# Side-chain swaps in an antibody Fv against a DUF2116 family Zn-ribbon protein

The starting design is an antibody Fv modelled against the strands and adjoining loops of a DUF2116 family Zn-ribbon domain-containing protein from Prolixibacteraceae. All structures and binding outcomes described here come from computation, not measurement.

Target sequence: MEERKCLECGEQLRGRADQKFCSDACRNAYNNKKMSGSTNYIRKINRILKKNYTILKELNYNDKTTTYKNALMKQGFNFNHFTHIYKTRNGRIYYFCYDQGFSVLENDKYLLVRKEGLVGSI

Starting design: VH: EVQLVESGGGLVQPGGSLRLSCAASGFSLDLYDMHWVRQAPGKGLEWVAEFDGDIDSPYYADSVKGRFTISADTSKNTAYLQMNSLRAEDTAVYYCARDPDPKNSNSNPFVMEYWGQGTLVTVSS VL: DIQMTQSPSSLSASVGDRVTITCRASQSILDNLAWYQQKPGKAPKLLIYSASTLQSGVPSRFSGSRSGTDFTLTISSLQPEDFATYYCQQYKQTPYTFGQGTKVEIK

A model of the two together, with the target as the first chain:
């Protein structure tokens, strides 16, 4: 006769034959892990975007600043993730993490900007 | 010929409001960044505000933030500076200015190549 | 805010003299510095940007240089038309602050 075990913690179950978890805590943890694949990826990307936002905001003193790529690299900026791209009618491209964005200039310079009206309101 | 003409200056009491205009000709306002710079009588230059046409965003000096609003009307080819809650220290000649022609280049310096003649704003009781 | 400290406040020189004006930034501004000339009753005129690049139409007697946060405008041989007030300006970040100016008087 096979031992019946909690699907989350592996402890032996003593209750009804149809019991799958030893507690509500184990049921909740198991269900959270079952949902975890795409949710973990989304949370990873959200953490990257939040870090990028924070780096841009900290480097962007007074909402408009020119810096070098190396300043972004030293802070651990991830150049592969943005919330959106804005292409101006003059053809310049801005990469935004929420309301904090940048445009690539010549000579490894980066123009950092804050676009008014994008980040939520109170 | 590139021209910038300021207007709307005058005498105003503290706490009052004025709107300055900068009429542009010889270029399309919607393709360039515009600045306001002021100079108190006998004093140096102070940058006040910029409207960045690339991303439609304004930027302000701390001394005017929350009181002044920069805007533009491309159909009239005119930039504006709305000045509210005026103080004695806002007394100055106000210039509008435009960035260099290669504004859309990746080496765009935020400098003022073309200037208007200025308009005097006097804030006194 | 980045403060720009300009010196001297004024100077007198003769035609043909070499004139040097300095500007110090309170922090690194890279090469994001411009020089302007202003004559009485007139709007400023752009002379130099990117610390050392001459604006089109500016005489070659004007030059700019950088050493760290110290910037220099040099007029190699002063001419009568160079009687003016000169301003430096940083544009690394807003607010784009100016130096207090240097008045150049011709003896």
């Amino acid at each position: 006769m096979e031992e019946r075990k909690c699907l989350e913690c592996g402890e032996q179950l003593r209750g009804r034959a149809d019991q799958k978890f030893c507690s509500d805590a184990c049921r909740n943890a198991y269900n959270n892990k079952k949902m975890s694949g795409s949710t973990n990826y989304i949370r990873k990307i959200n953490r990257i975007l939040k870090k990028n936002y924070t780096i841009l905001k900290e480097l962007n003193y007074n909402d408009k600043t020119t810096t070098y790529k190396n300043a972004l690299m030293k802070q651990g900026f991830n150049f592969n993730h943005f919330t959106h791209i804005y292409k101006t009618r003059n053809g310049r491209i801005y990469y935004f993490c929420y309301d904090q964005g940048f445009s690539v200039l010549e000579n490894d310079k980066y123009l950092l900007v804050r676009k008014e009206g994008l980040v939520g309101s109170i | 010929e590139v021209q910038l003409v300021e207007s709307g200056g005058g005498l105003v009491q503290p706490g009052g409001s004025l709107r300055l205009s900068c009429a542009a000709s010889g270029f399309s306002l919607d393709l360039y960044d515009m600045h306001w710079v002021r100079q108190a009588p006998g004093k140096g230059l102070e940058w006040v505000a910029e409207f960045d046409g690339d991303i439609d965003s304004p930027y302000y000096a701390d001394s005017v933030k929350g009181r002044f609003t920069i805007s533009a009307d491309t159909s009239k080819n005119t930039a504006y500076l709305q000045m509210n809650s005026l103080r004695a220290e806002d007394t100055a000649v106000y210039y509008c200015a435009r960035d260099p022609d290669p504004k859309n280049s990746n080496s765009n310096p935020f400098v003022m190549e073309y200037w208007g003649q200025g308009t005097l704003v006097t804030v006194s009781s | 805010d980045i403060q720009m400290t300009q010196s001297p406040s004024s100077l007198s020189a003769s035609v043909g003299d070499r004139v040097t004006i300095t500007c110090r930034a309170s922090q690194s501004i890279l090469d994001n510095l411009a020089w302007y000339q202003q004559k009485p009753g007139k709007a400023p005129k752009l002379l130099i940007y990117s610390a050392s690049t001459l604006q089109s139409g500016v005489p070659s007697r004007f030059s700019g240089s950088r050493s760290g946060t110290d910037f220099t405008l040099t007029i190699s041989s002063l001419q009568p038309e160079d009687f003016a007030t000169y301003y430096c300006q940083q544009y690394k970040q807003t607010p784009y602050t100016f130096g207090q100016g240097t008045k150049v008087e011709i003896k």

Binder residues are marked HC (heavy chain) or LC (light chain) and numbered sequentially along each chain. HC Glu50 and HC Asp52 form salt bridges with target Lys64, while HC Ile55 rests on target Tyr86, Tyr94 and Val113. Backbone hydrogen bonds join CDR-H3 to target Glu106, and CDR-L3 to target Lys64 and Thr66. Each trial alters the best design so far, called the parent.

## Trial 1: proline in place of HC Ser105

HC Ser105, in CDR-H3, hydrogen-bonds through its backbone to target Arg92. With proline here, the design scores above the parent and replaces it. Proline keeps that bond and settles against target Gly91, and a salt bridge appears between HC Asp30 and target Arg89. The ring may steady the loop in a shape that suits this target turn.

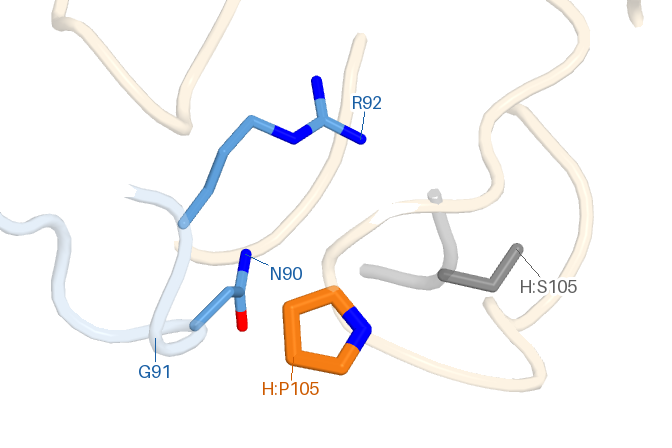
Proline (orange) in place of HC Ser105 (gray), with target Asn90, Gly91 and Arg92 in blue. In every panel, a dashed line is a polar contact in that particular model; the description keeps to bonds found in a majority of the models.

## Trial 2: asparagine in place of HC Lys103

HC Lys103, also in CDR-H3, has no lasting contact with the target. The asparagine variant is predicted to bind far worse and is discarded. It cannot be placed reliably on the target, and the contacts do not explain the loss.

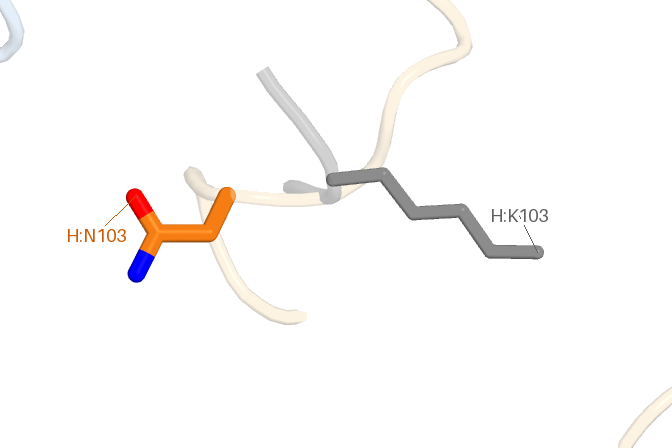
Asparagine in place of HC Lys103, overlaid on the parent's pose, with no target residue near enough to draw.

## Trial 3: aspartate in place of HC Leu31

In CDR-H1, HC Leu31 lies against target Arg89, and its backbone bonds to target Asn90. Aspartate is predicted to be strongly deleterious, so leucine stays. No dependable pose emerges, which suggests that a negative charge cannot substitute for nonpolar packing here, even beside an arginine.

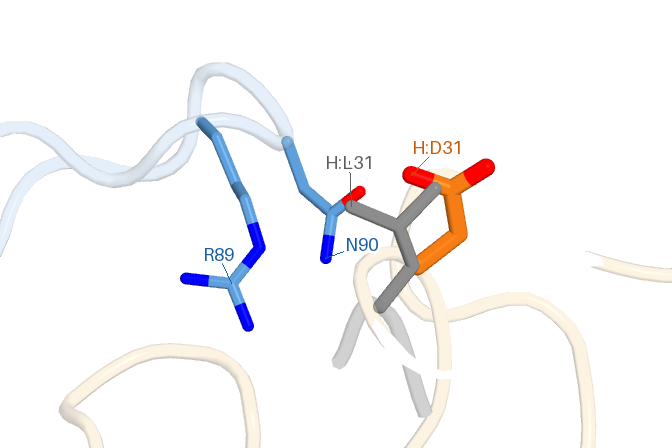
Aspartate in place of HC Leu31, with target Arg89 and Asn90.

## Trial 4: histidine in place of HC Asn106

HC Asn106 touches target Leu105 and pairs backbone to backbone with target Glu106. Histidine scores about level with the parent and is not adopted. It preserves both contacts and adds a hydrogen bond to the backbone of target Val104, but bonds to target Arg89 and Asn90 are lost elsewhere. The gains and losses may cancel.

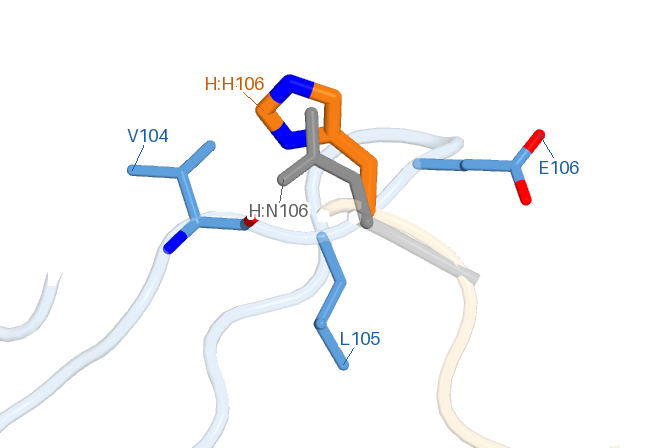
Histidine in place of HC Asn106, with target Val104, Leu105 and Glu106.

## Trial 5: serine in place of HC Tyr59

HC Tyr59, in CDR-H2, covers target Asp63 and Lys64 and hydrogen-bonds to the backbone of target Arg114. Serine scores far below the parent, which stands. The variant has no well-defined pose; serine retains a hydroxyl but is probably too short to supply the ring's packing.

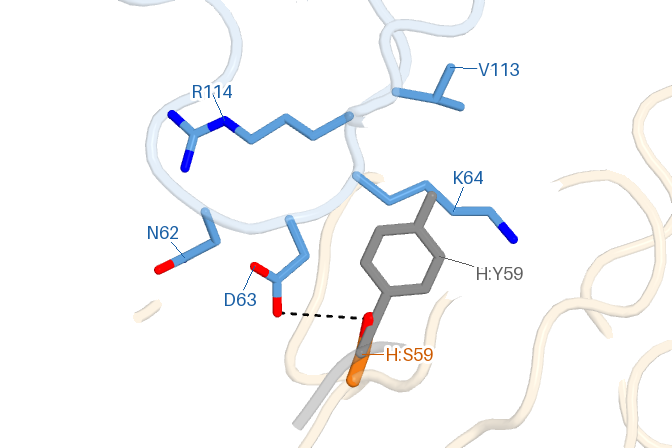
Serine in place of HC Tyr59, with target Asp63, Lys64 and Arg114.

## Trial 6: phenylalanine in place of HC Asp33

In the parent, HC Asp33 of CDR-H1 forms a salt bridge with target Lys64. Predicted binding is much worse with phenylalanine, and the swap is dropped. The modelled complex becomes uncertain, plausibly because a bulky, uncharged ring intrudes on the acidic cluster around the lysine.

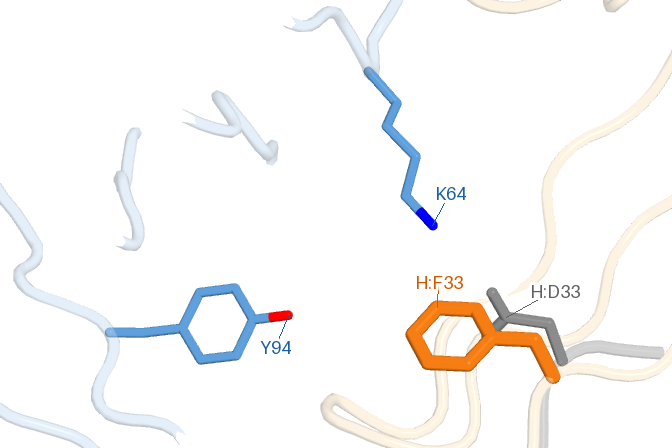
Phenylalanine in place of HC Asp33, with target Lys64 and Tyr94.

## Trial 7: leucines in place of HC Ile55 and HC Ser57

HC Ile55 contacts target Tyr86, Tyr94 and Val113, with a backbone bond to target Lys115, while HC Ser57 bonds to the backbone of target Glu116. Together the leucines are predicted to be beneficial, and both are carried forward.

HC Leu55 keeps its predecessor's contacts except target Tyr86, and HC Leu57 trades the serine's bond for packing against target Lys115. Added nonpolar contact along the lysine's hydrocarbon stem may outweigh the salt bridges lost at HC Asp30 and HC Asp33, though neither swap can be credited alone.

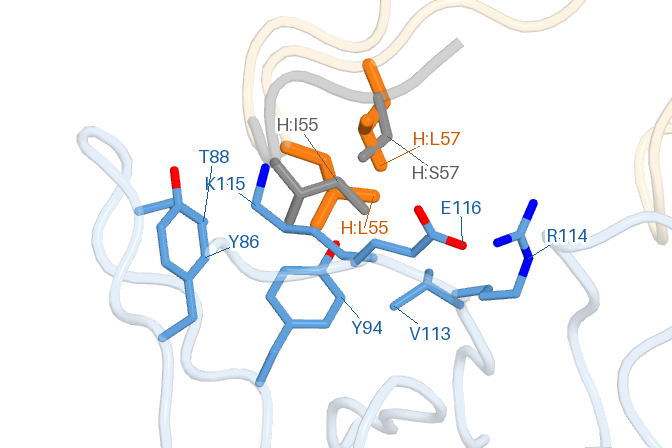
Leucines in place of HC Ile55 and HC Ser57, with target Tyr86, Tyr94, Val113, Lys115 and Glu116.

## Trial 8: proline in place of HC Asp54, isoleucine in place of LC Pro95

HC Asp54 touches target Thr88 and hydrogen-bonds to it and to target Asn90; LC Pro95 only grazes target Asn62. The double swap is predicted to bind better and becomes the parent.

HC Pro54 sits against the same threonine and asparagine, LC Ile95 remains marginal, and HC Asp30 regains its salt bridge to target Arg89 as HC Asp56 loses its own. A stiffer CDR-H2 may fit this surface well, but the light-chain swap could also contribute.

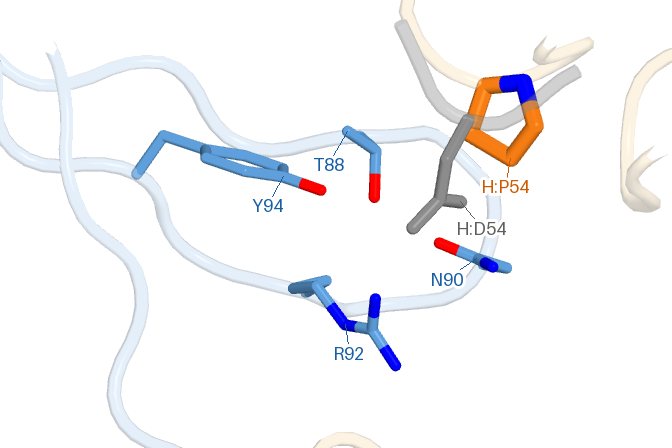
Proline in place of HC Asp54, with target Thr88, Asn90, Arg92 and Tyr94.

## Trial 9: isoleucine in place of HC Tyr59

HC Tyr59 still lies across target Asp63 and Lys64. Isoleucine scores below the parent and is not kept. It reaches only the lysine, which in turn loses its packing with LC Thr94. A branched hydrophobic side chain seems to replace only part of the ring's broad surface.

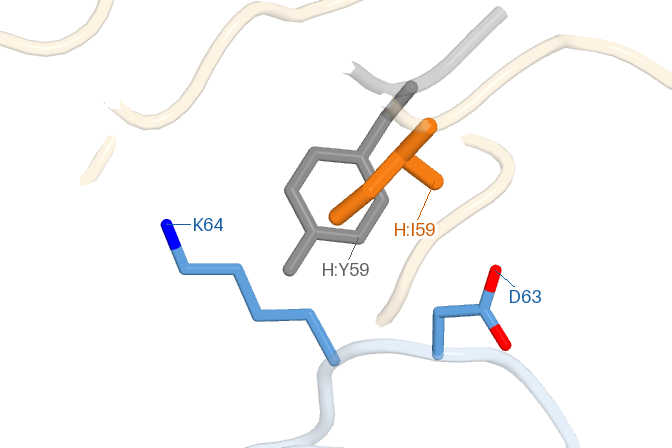
Isoleucine in place of HC Tyr59, with target Asp63 and Lys64.

## Trial 10: leucine in place of HC Asn106

HC Asn106 meets target Leu105 and shares a backbone bond with target Glu106. Leucine is predicted to be roughly neutral, leaving the parent unchanged. The packing disappears but the backbone bond persists, so the main chain may matter more here than the side chain.

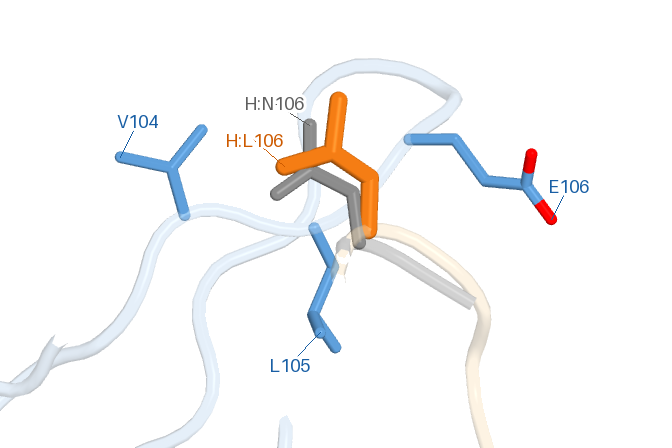
Leucine in place of HC Asn106, with target Val104, Leu105 and Glu106.

## Trial 11: asparagine in place of HC Tyr59

This swap puts a small amide where HC Tyr59 contacts target Asp63 and Lys64. It scores far below the parent and is rejected. As with serine, no reliable pose results, consistent with a need for a large packing surface.

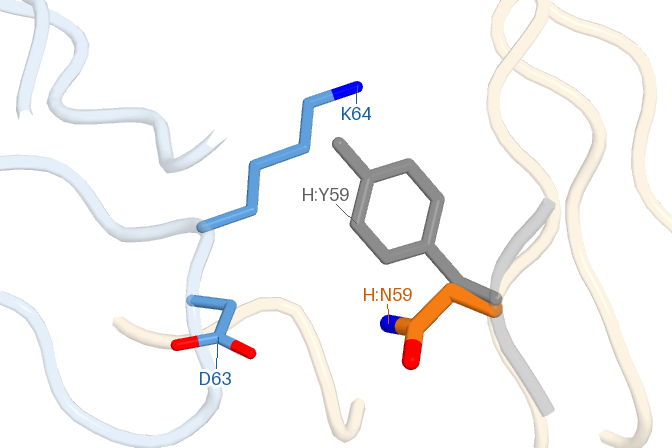
Asparagine in place of HC Tyr59, with target Asp63 and Lys64.

## Trial 12: glutamate in place of HC Leu55, glycine in place of LC Lys92

HC Leu55 now rests on target Tyr86, Tyr94 and Val113 and bonds through its backbone to target Lys115. LC Lys92 pairs with the backbone of target Thr66. The combination is predicted to be highly deleterious, and neither swap survives. The Fv finds no convincing placement. Charge on a hydrophobic patch could be responsible, as could a glycine that loosens CDR-L3.

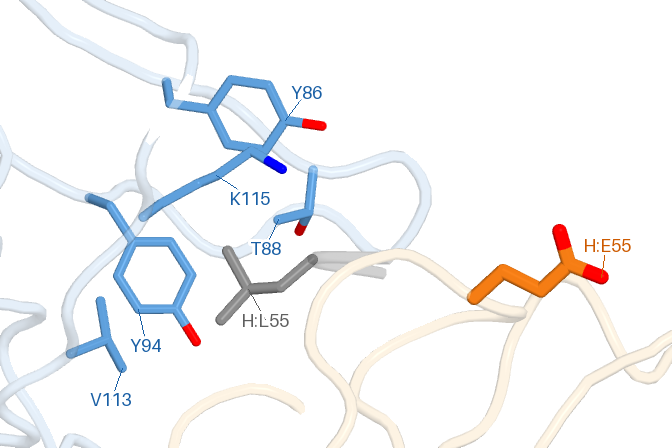
Glutamate in place of HC Leu55, overlaid on the parent's pose, with target Tyr86, Tyr94 and Val113.

## Trial 13: valine in place of LC Thr94

LC Thr94, in CDR-L3, touches target Lys64 and bonds through its backbone to target Asn62 and Lys64; its hydroxyl bonds to that asparagine's backbone. Valine scores above the parent and is retained. Similar in shape, it preserves the backbone bonds and packs against both residues. The site apparently suits a methyl group better than a hydroxyl, which is costlier to remove from water.

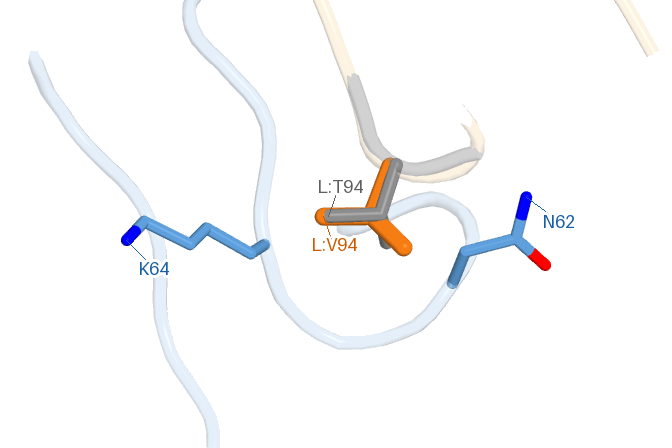
Valine in place of LC Thr94, with target Asn62 and Lys64.

## Trial 14: glycine in place of HC Asn106, aspartate in place of HC Asn108

Both asparagines lean on target Leu105, and HC Asn106 also pairs with the backbone of target Glu106. The variant is predicted to bind worse, so the parent remains.

HC Asp108 gains a salt bridge to target Lys109, but HC Gly106 scarcely reaches target Glu106, and HC Asn104 and HC Pro105 lose contacts too. Glycine may slacken the loop, or the new bridge may pull it out of position.

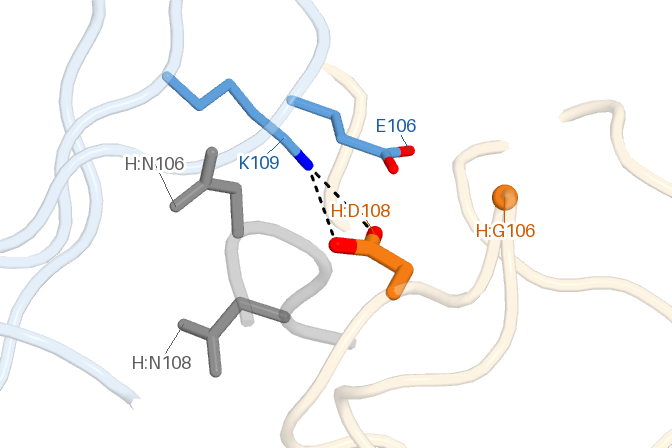
Glycine in place of HC Asn106 and aspartate in place of HC Asn108, with the parent overlaid on the new pose beside target Glu106 and Lys109.

## Trial 15: arginine in place of HC Tyr59, aspartate in place of HC Asn104

HC Tyr59 spans target Asp63 and Lys64, and HC Asn104 hydrogen-bonds to target Glu106. This pair of swaps scores far below the parent and is set aside.

HC Arg59 touches target Lys64, bringing positive charges together, and HC Asp52 loses its bridge to that lysine. HC Asp104 holds no stable contact, perhaps repelled by target Glu106. Either charge mismatch could account for the decline.

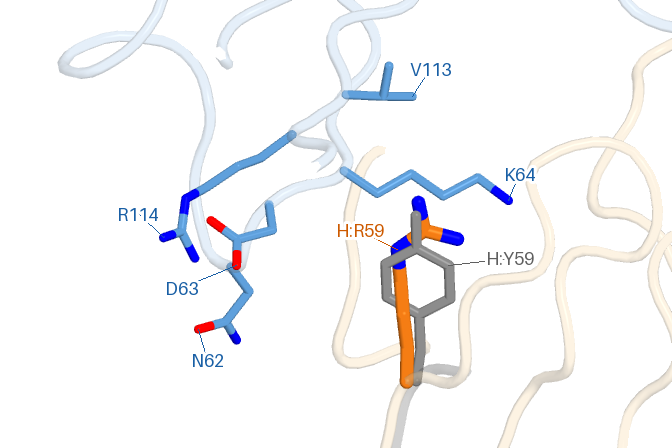
Arginine in place of HC Tyr59, with target Asp63, Lys64 and Arg114.

## The resulting design and what the target favors

The best design comes from trial 13 and scores far above the start, with a confidently predicted interface. It carries HC Pro54, Leu55, Leu57 and Pro105, together with LC Val94 and Ile95.

Final design: VH: EVQLVESGGGLVQPGGSLRLSCAASGFSLDLYDMHWVRQAPGKGLEWVAEFDGPLDLPYYADSVKGRFTISADTSKNTAYLQMNSLRAEDTAVYYCARDPDPKNPNSNPFVMEYWGQGTLVTVSS VL: DIQMTQSPSSLSASVGDRVTITCRASQSILDNLAWYQQKPGKAPKLLIYSASTLQSGVPSRFSGSRSGTDFTLTISSLQPEDFATYYCQQYKQVIYTFGQGTKVEIK

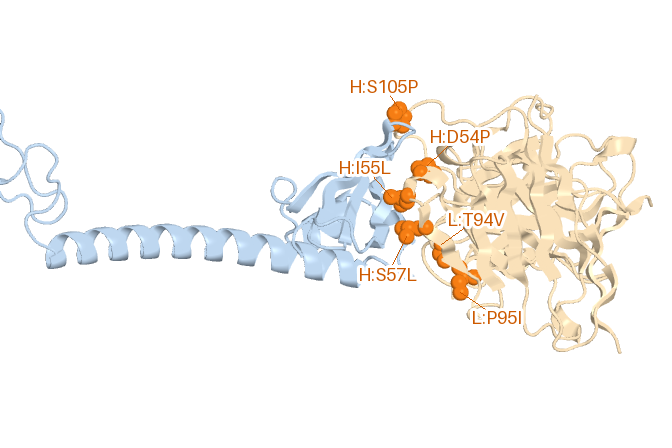
The whole final complex, with the target pale blue, the binder pale orange and the side chains that differ from the start as orange spheres.

The predictions favor a binder that surrounds target Lys64, with acidic side chains at HC 33, 50 and 52 and packing from HC Tyr59, HC Phe110 and LC Val94. Nearby, they favor nonpolar residues: HC Leu55 on target Tyr86, Tyr94 and Val113, HC Leu57 along target Lys115, and HC Leu31, Pro54 and Pro105 around the target turn from Thr88 to Arg92. Backbone bonds from HC 106, LC 92 and LC 94 hold the target's strands, with HC 106 tolerating histidine or leucine. HC Asp30 and LC Asp31 complement target Arg89 and Lys109, respectively.

The predictions disfavor small polar or branched replacements for HC Tyr59, aspartate at HC 31, an aromatic ring at HC 33, and asparagine at HC 103, despite that position's lack of steady contact. Paired swaps suggest, less firmly, avoiding charge on the hydrophobic patch, like charges beside target Lys64 or Glu106, and glycine where the binder's backbone pairs with the target's.